The starting design is a nanobody with no confidently predicted position on its target, the flagellar protein FliJ from an unclassified Limnohabitans. All structures and effects here are computed, not measured, with outcomes drawn from comparing predicted interfaces.

Target sequence: MSNRVFEVLQQMLKLRKDRSVAQSKRVQAEYERVRNFNLQVESYAKEYETQWVKAAKEGDSVLNLQTQANFGLNLRATAKSQEPEVQALKSQSREALDKALQDAQRLKTLQSFLAKRKQQRQHQFEKHEDKALEDVLQARQNSK

Starting design: EVQLVESGGGLVQAGGSLRLSCVASGITVSDSFIAWYRQPPGNERDWVATIYGYFIAYADSVKGRFTVSRDNAKNTLYLQMNSLEPEDTATYYCWDLFSMIWGQGTLVTVSS

Computed backbone of the complex, before any changes:
């Protein structure tokens, strides 16, 4: 197999790896954004629950207790409604990462193969040069 | 587990034709770097042809006589060998670069 064939294949695999790595980074960033927003909503819901319990123990007005409870319930409903999207993005991010890792490994496998092939060719070249030198040295010894 | 199984070898007269098959499992031939190699009796394995996606390449000794193709539905790679010569006598192997797996080989004997 010629060196041009391997150069073409290496460029094809590098482009494929670069594209899948970029896609993985893009999906991960979107997953993190949506997950972090949903965690903030859950944190606010917990804060309103804590304030509701405290206000109830201190005898706060019925209107204030009802208002805090309603807002906390709305936050929990919002967080729950977004959970399927968070899980879908998590799954998409895992798939994109697996693809990027596969493409990177394929490029690495080809590069390792080419490095070994170059090493073997260099060893054969050095062996032929060493034999040629040995033949010259032996010829000189025989002429003396 | 990756497995490659060659078939279609046999005895053929010079000038004749054979079609070799390489049935793959554990990989998808349309998304794999697969090559045909051959090992003449008493010699080392020689590269014959490579396919990866739409890229196909052949050794100079077989250009114009050998054609690689694939059937994605059967997950199978083919080597069509025409105008066979006694020098084409060898055990033919398929090889997957990404897994580094060889098939078991199929013997082709070309008689004069």
């Amino acid at each position: 197999m010629s060196n041009r064939v391997f150069e073409v294949l290496q460029q094809m695999l590098k482009l494929r790896k670069d594209r899948s790595v970029a896609q993985s980074k893009r999906v991960q960033a979107e997953y993190e954004r949506v997950r972090n927003f949903n965690l903030q909503v859950e944190s606010y819901a917990k804060e309103y629950e804590t304030q509701w319990v405290k206000a109830a123990k201190e005898g706060d007005s019925v209107l204030n207790l009802q208002t805090q409870a309603n807002f906390g319930l709305n936050l929990r409903a919002t967080a729950k409604s977004q959970e399927p999207e968070v899980q879908a993005l998590k799954s998409q991010s895992r798939e994109a990462l697996d693809k990027a890792l596969q493409d990177a490994q394929r490029l690495k496998t080809l590069q390792s193969f080419l490095a070994k092939r170059k090493q073997q060719r260099q060893h054969q070249f050095e062996k032929h040069e060493d034999k040629a030198l040995e033949d010259v040295l032996q010829a000189r010894q025989n002429s003396k | 587990e990756v497995q490659l199984v060659e078939s279609g070898g046999g005895l053929v007269q010079a000038g004749g034709s054979l079609r070799l098959s390489c049935v793959a499992s554990g990989i998808t031939v349309s998304d794999s770097f697969i090559a045909w190699y051959r090992q003449p009796p008493g010699n080392e394995r020689d590269w014959v042809a490579t396919i990866y996606g739409y890229f196909i390449a052949y050794a100079d000794s077989v250009k114009g006589r050998f054609t690689v193709s694939r059937d994605n539905a059967k997950n199978t790679l083919y080597l069509q060998m025409n105008s066979l010569e006694p020098e084409d006598t060898a055990t033919y192997y398929c090889w997957d670069l990404f897994s580094m797996i060889w098939g078991q080989g199929t013997l082709v004997t070309v008689s004069s």

Numbering runs sequentially along each chain, not by an antibody scheme. Substitutions are always in the binder.

## Round 1: position 95

Would Trp95 to Ile, in CDR3, strengthen the predicted grip? With the binder unplaced, Trp95 has no dependable contacts.

Result: No, the predicted grip weakens. The pose remains uncertain, so contacts cannot explain why. The starting design stays the working design.

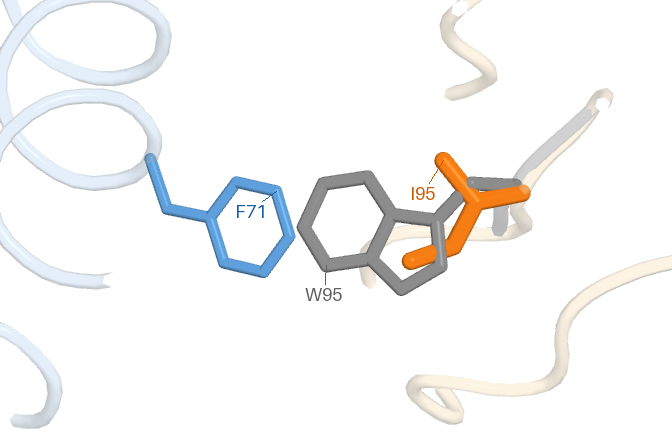
Trp95 to Ile near target Phe71, with the old binder laid onto the new pose (old side chain gray, new orange, target residues blue). Throughout, dashed lines are the polar contacts of just the one model drawn; the description keeps to bonds found in a majority of the models.

## Round 2: position 53

Does Gly53 to Asp, in CDR2, make the modelled binder stick better? The glycine has no side chain and no known partner.

Result: Yes, predicted binding improves. Asp53 forms a salt bridge with target Arg16, which may help settle the binder in one place. It joins the working design.

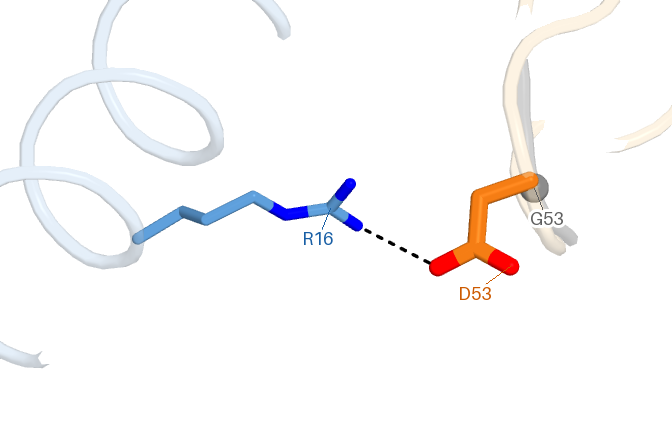
Gly53 to Asp, with target Arg16.

## Round 3: position 33

What does Phe33 to Tyr do to predicted binding? This CDR1 residue rests against target Met1 and Leu9.

Result: It weakens predicted binding sharply, and the pose becomes uncertain. The added hydroxyl probably fits poorly among nonpolar neighbours. Phe33 stays.

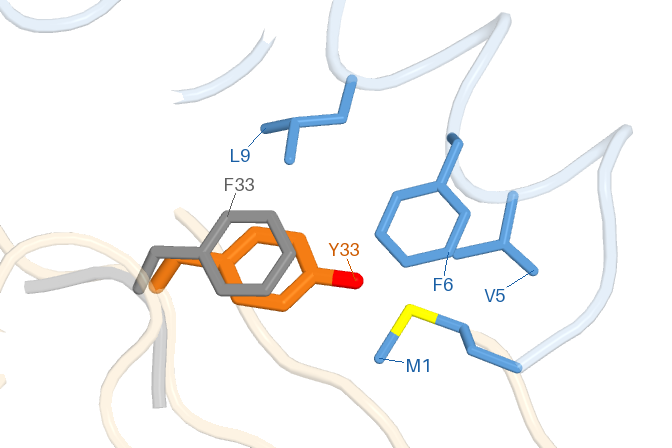
Phe33 to Tyr, with target Met1, Val5, Phe6 and Leu9.

## Round 4: position 98

How does Phe98 to Arg affect recognition? The CDR3 ring lies against target Leu13 and Arg106.

Result: Predicted recognition suffers badly, leaving no reliable pose. Losing the ring and putting a positive charge near Arg106 could both contribute. Phe98 is kept.

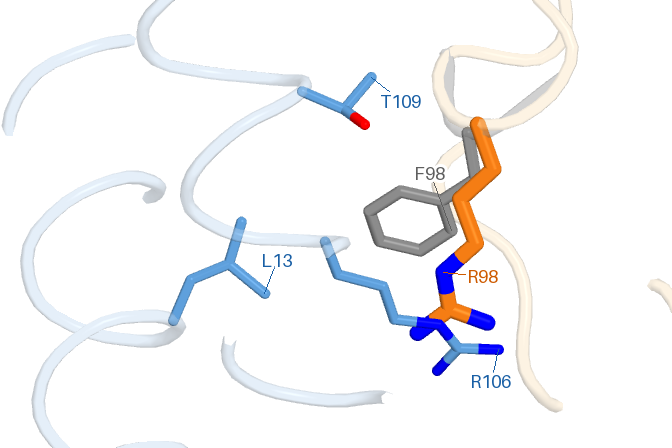
Phe98 to Arg laid onto the earlier pose, with target Leu13, Arg106 and Thr109.

## Round 5: position 100

Would Met100 to Tyr tighten the grip? This CDR3 methionine only grazes target Phe113.

Result: No, predicted binding stays roughly where it was. Tyr100 leans on target Thr109 instead, apparently an even trade. Met100 remains.

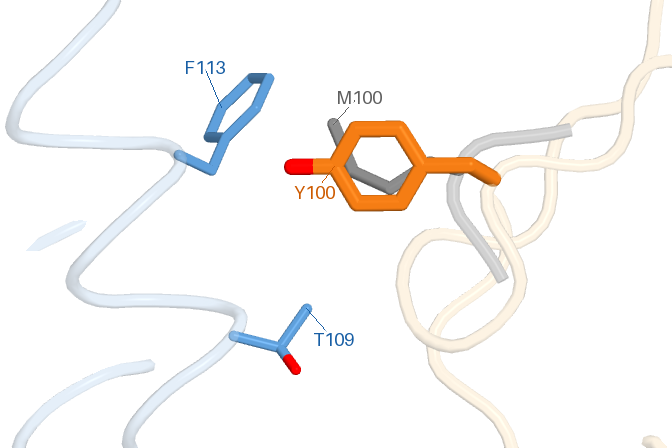
Met100 to Tyr, with target Thr109 and Phe113.

## Round 6: position 95

Does Trp95 to Phe help the binder stick? In the working design, Trp95 meets target Phe113.

Result: Yes, predicted binding improves, and Phe95 is carried forward. It touches the same partner, so the contacts leave the gain unexplained. A smaller aromatic ring may simply fit better.

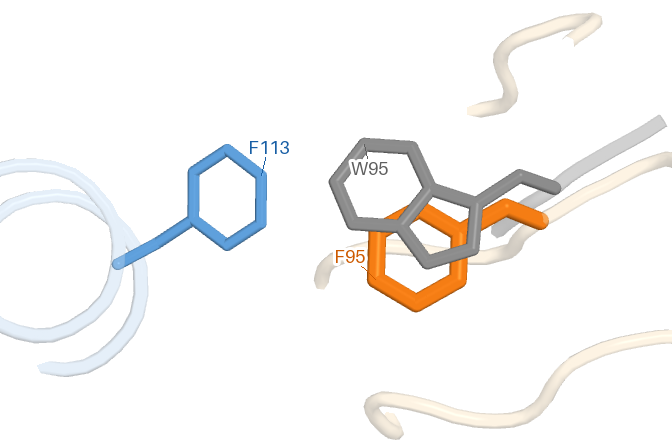
Trp95 to Phe, with target Phe113.

## Round 7: position 54

What does Tyr54 to Leu do to binding? This CDR2 tyrosine sits against target Met12.

Result: It weakens predicted binding. Leu54 finds no lasting partner, and binder Phe33 loses touch with target Met1, suggesting a wider shift in fit. Tyr54 stays.

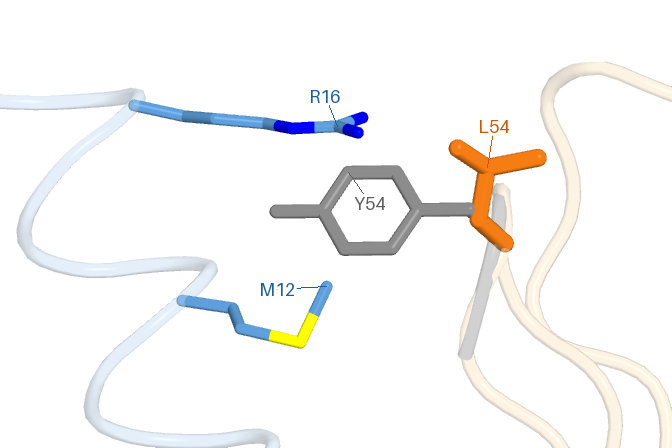
Tyr54 to Leu, with target Met12 and Arg16.

## Round 8: position 33

What effect does Phe33 to Leu have on recognition? The ring now touches target Met1, Leu9 and Leu110.

Result: Predicted recognition improves greatly, and Leu33 enters the working design. It keeps only the Leu9 contact, while binder Leu97 gains one with target Thr109. Given the loss with tyrosine, a compact nonpolar side chain probably lets the surfaces seat better.

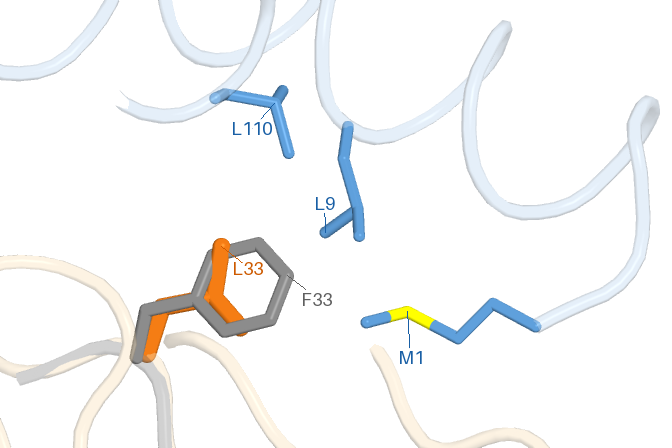
Phe33 to Leu, with target Met1, Leu9 and Leu110.

## Round 9: position 52

Would Tyr52 to Val strengthen the grip? This CDR2 tyrosine covers target Leu9, Met12 and Leu13 and hydrogen-bonds to Arg16.

Result: No, the predicted grip weakens. Val52 reaches only Met12. Binder Asp31 also loses its salt bridge to Arg16, and binder Tyr54 its contact with Met12. The tyrosine seems to support its neighbours too, and it is retained.

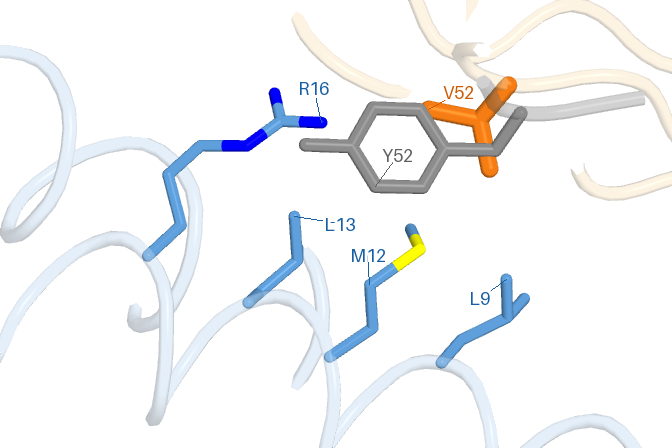
Tyr52 to Val, with target Leu9, Met12, Leu13 and Arg16.

## Round 10: position 55

Does Phe55 to Tyr make the binder stick better? The CDR2 ring spans target Val5, Val8, Leu9 and Met12.

Result: No, predicted binding is about the same. Tyr55 keeps all but Val5, so the shared ring probably does most of the work. Phe55 stays.

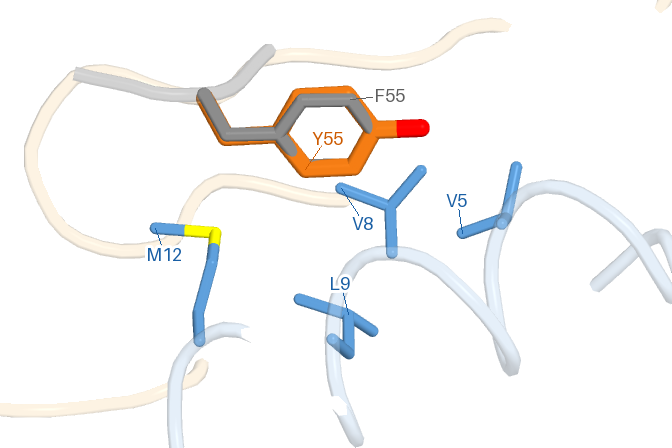
Phe55 to Tyr, with target Val5, Val8, Leu9 and Met12.

## Round 11: position 31

What does Asp31 to Asn do to binding? This CDR1 aspartate forms salt bridges with target Arg16 and Arg106, plus a backbone hydrogen bond to Arg106.

Result: Nothing notable; predicted binding holds steady. Both bridges go while the backbone bond survives, suggesting that this charge adds little. Asp31 remains.

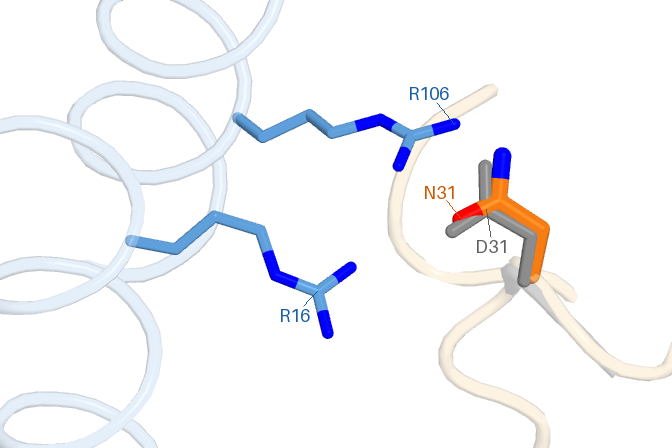
Asp31 to Asn, with target Arg16 and Arg106.

## Round 12: position 100

How does Met100 to Gln affect recognition? The methionine now lies against target Thr109 and Phe113.

Result: Predicted recognition looks essentially the same. Gln100 touches only Thr109. With tyrosine also neutral, this position appears tolerant. Met100 is kept.

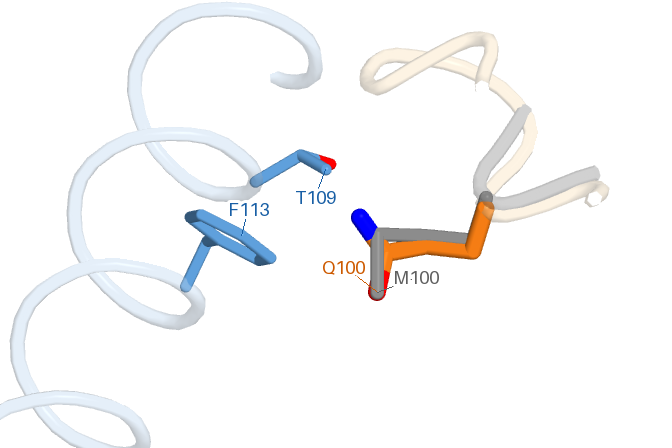
Met100 to Gln, with target Thr109 and Phe113.

## Round 13: position 97

Would Leu97 to Tyr firm up the grip? This CDR3 leucine nestles against target Thr109, Leu110 and Phe113.

Result: No, the predicted grip weakens. Tyr97 gives up Thr109 but adds target Met1 and Phe6, and binder Leu33 gains target Leu110. The extra contacts do not explain a loss, though the bulkier ring may disturb the seating. Leu97 stays.

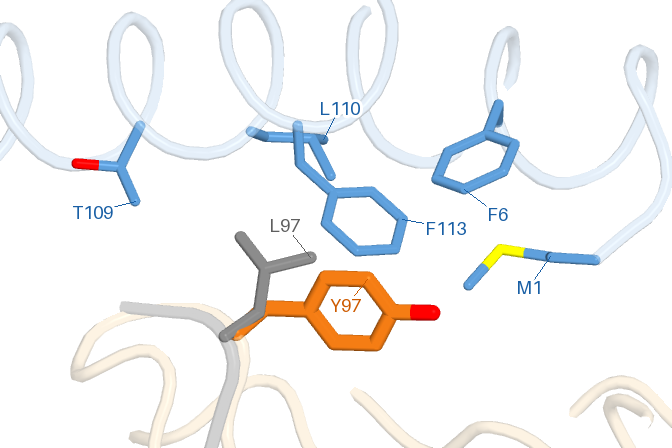
Leu97 to Tyr, with target Met1, Phe6, Thr109, Leu110 and Phe113.

## Round 14: position 98

Does Phe98 to Ile help the binder stick? The ring still lies on target Leu13 and Arg106.

Result: No, predicted binding gets much worse, and the binder can no longer be placed with confidence. Since nonpolar isoleucine fares as arginine did, the flat ring itself probably matters. Phe98 remains.

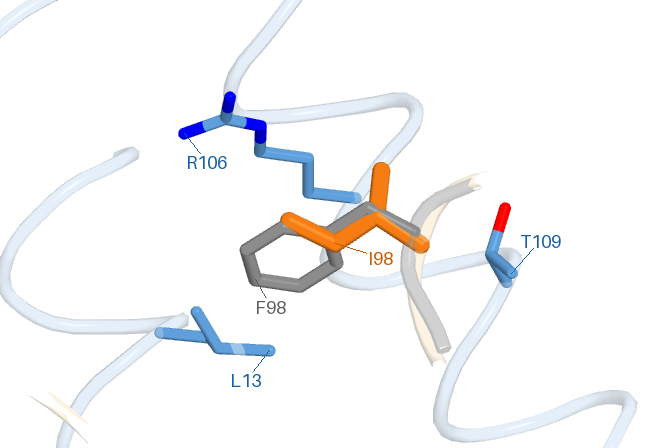
Phe98 to Ile laid onto the earlier pose, with target Leu13, Arg106 and Thr109.

## Round 15: position 54

What does Tyr54 to Met do to binding? The tyrosine's partner is still target Met12.

Result: Little changes in predicted binding. Met54 makes no consistent contact, but binder Tyr52 gains packing against target Arg16. Leucine also lost Met12 and did worse, so that contact alone cannot explain both outcomes. Tyr54 stays.

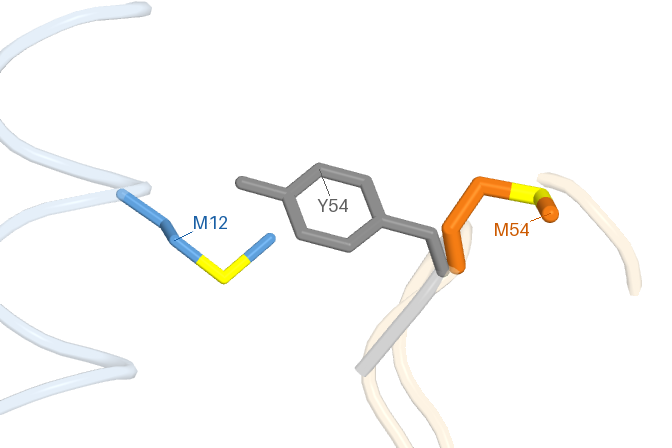
Tyr54 to Met, with target Met12.

## Round 16: position 53

What effect does Asp53 to Asn have on recognition? In the working design, Asp53 merely brushes target Met12, without its earlier salt bridge.

Result: Predicted recognition suffers greatly. Asn53 has no stable partner, and binder Tyr54 loses target Met12. These small changes hardly explain the drop. As aspartate also beats glycine, its charge may complement the nearby target arginines or help shape CDR2. Asp53 is retained.

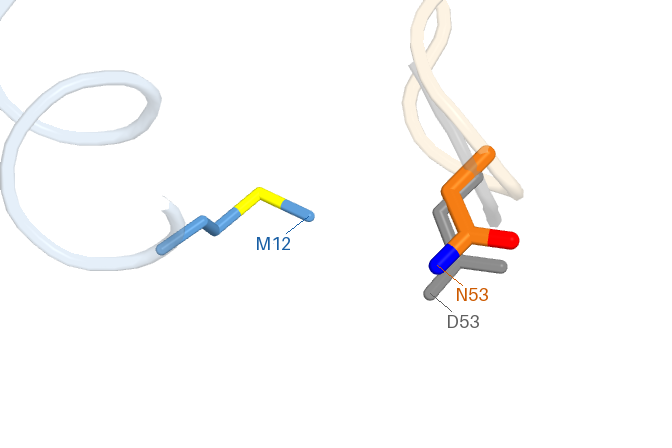
Asp53 to Asn, with target Met12.

## Round 17: position 55

Would Phe55 to Gly strengthen the grip? The ring covers target Val5, Val8, Leu9 and Met12.

Result: No, the predicted grip weakens severely, and the pose becomes unreliable. Glycine probably leaves bare a hydrophobic patch that either phenylalanine or tyrosine can cover, and may also loosen the loop. Phe55 stays.

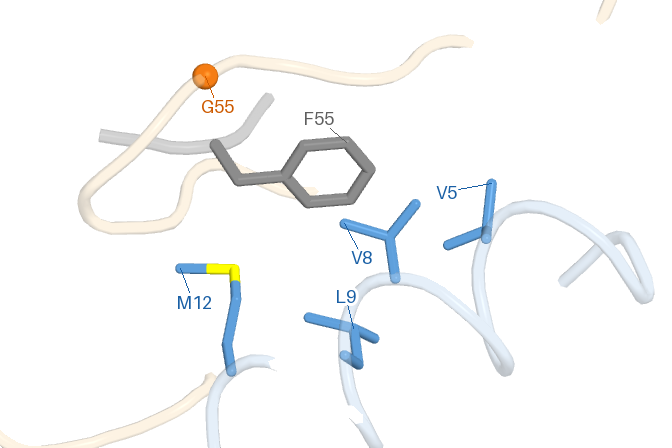
Phe55 to Gly laid onto the earlier pose, with target Val5, Val8, Leu9 and Met12.

## What the target wants

The best design is the one from round 8, carrying Gly53 to Asp, Trp95 to Phe and Phe33 to Leu. It is predicted to bind far better than the start, with a moderately confident interface.

Final design: EVQLVESGGGLVQAGGSLRLSCVASGITVSDSLIAWYRQPPGNERDWVATIYDYFIAYADSVKGRFTVSRDNAKNTLYLQMNSLEPEDTATYYCFDLFSMIWGQGTLVTVSS

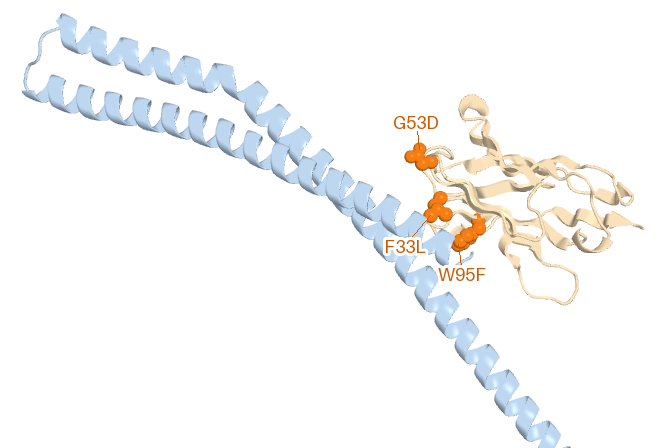
The whole final complex, with the target pale blue, the binder pale orange and side chains that differ from the start as orange spheres.

The predictions favor covering a largely hydrophobic, helical surface. On the target's stretch from Val5 to Leu13, they favor an aromatic ring at binder position 55, Tyr52 with its hydrogen bond to Arg16, and a compact Leu33 against Leu9. Binder Trp47, Thr50 and Ala57 also touch target Met1 or Val5, but are untested.

In CDR3, Phe98 bridges target Leu13 and Arg106, Leu97 fits against Thr109, Leu110 and Phe113, and Phe95 meets Phe113. Among the binder's charges, the predictions favor Asp53, while the charge on Asp31 looks dispensable. Position 100 accepts varied side chains, and position 54 tolerates methionine but not leucine.

The predictions argue against removing the rings at 52, 55 or 98, neutralising Asp53, or placing bulky aromatics at 33 or 97. At those two positions, a well-fitted leucine is favored over a side chain that touches more of the target.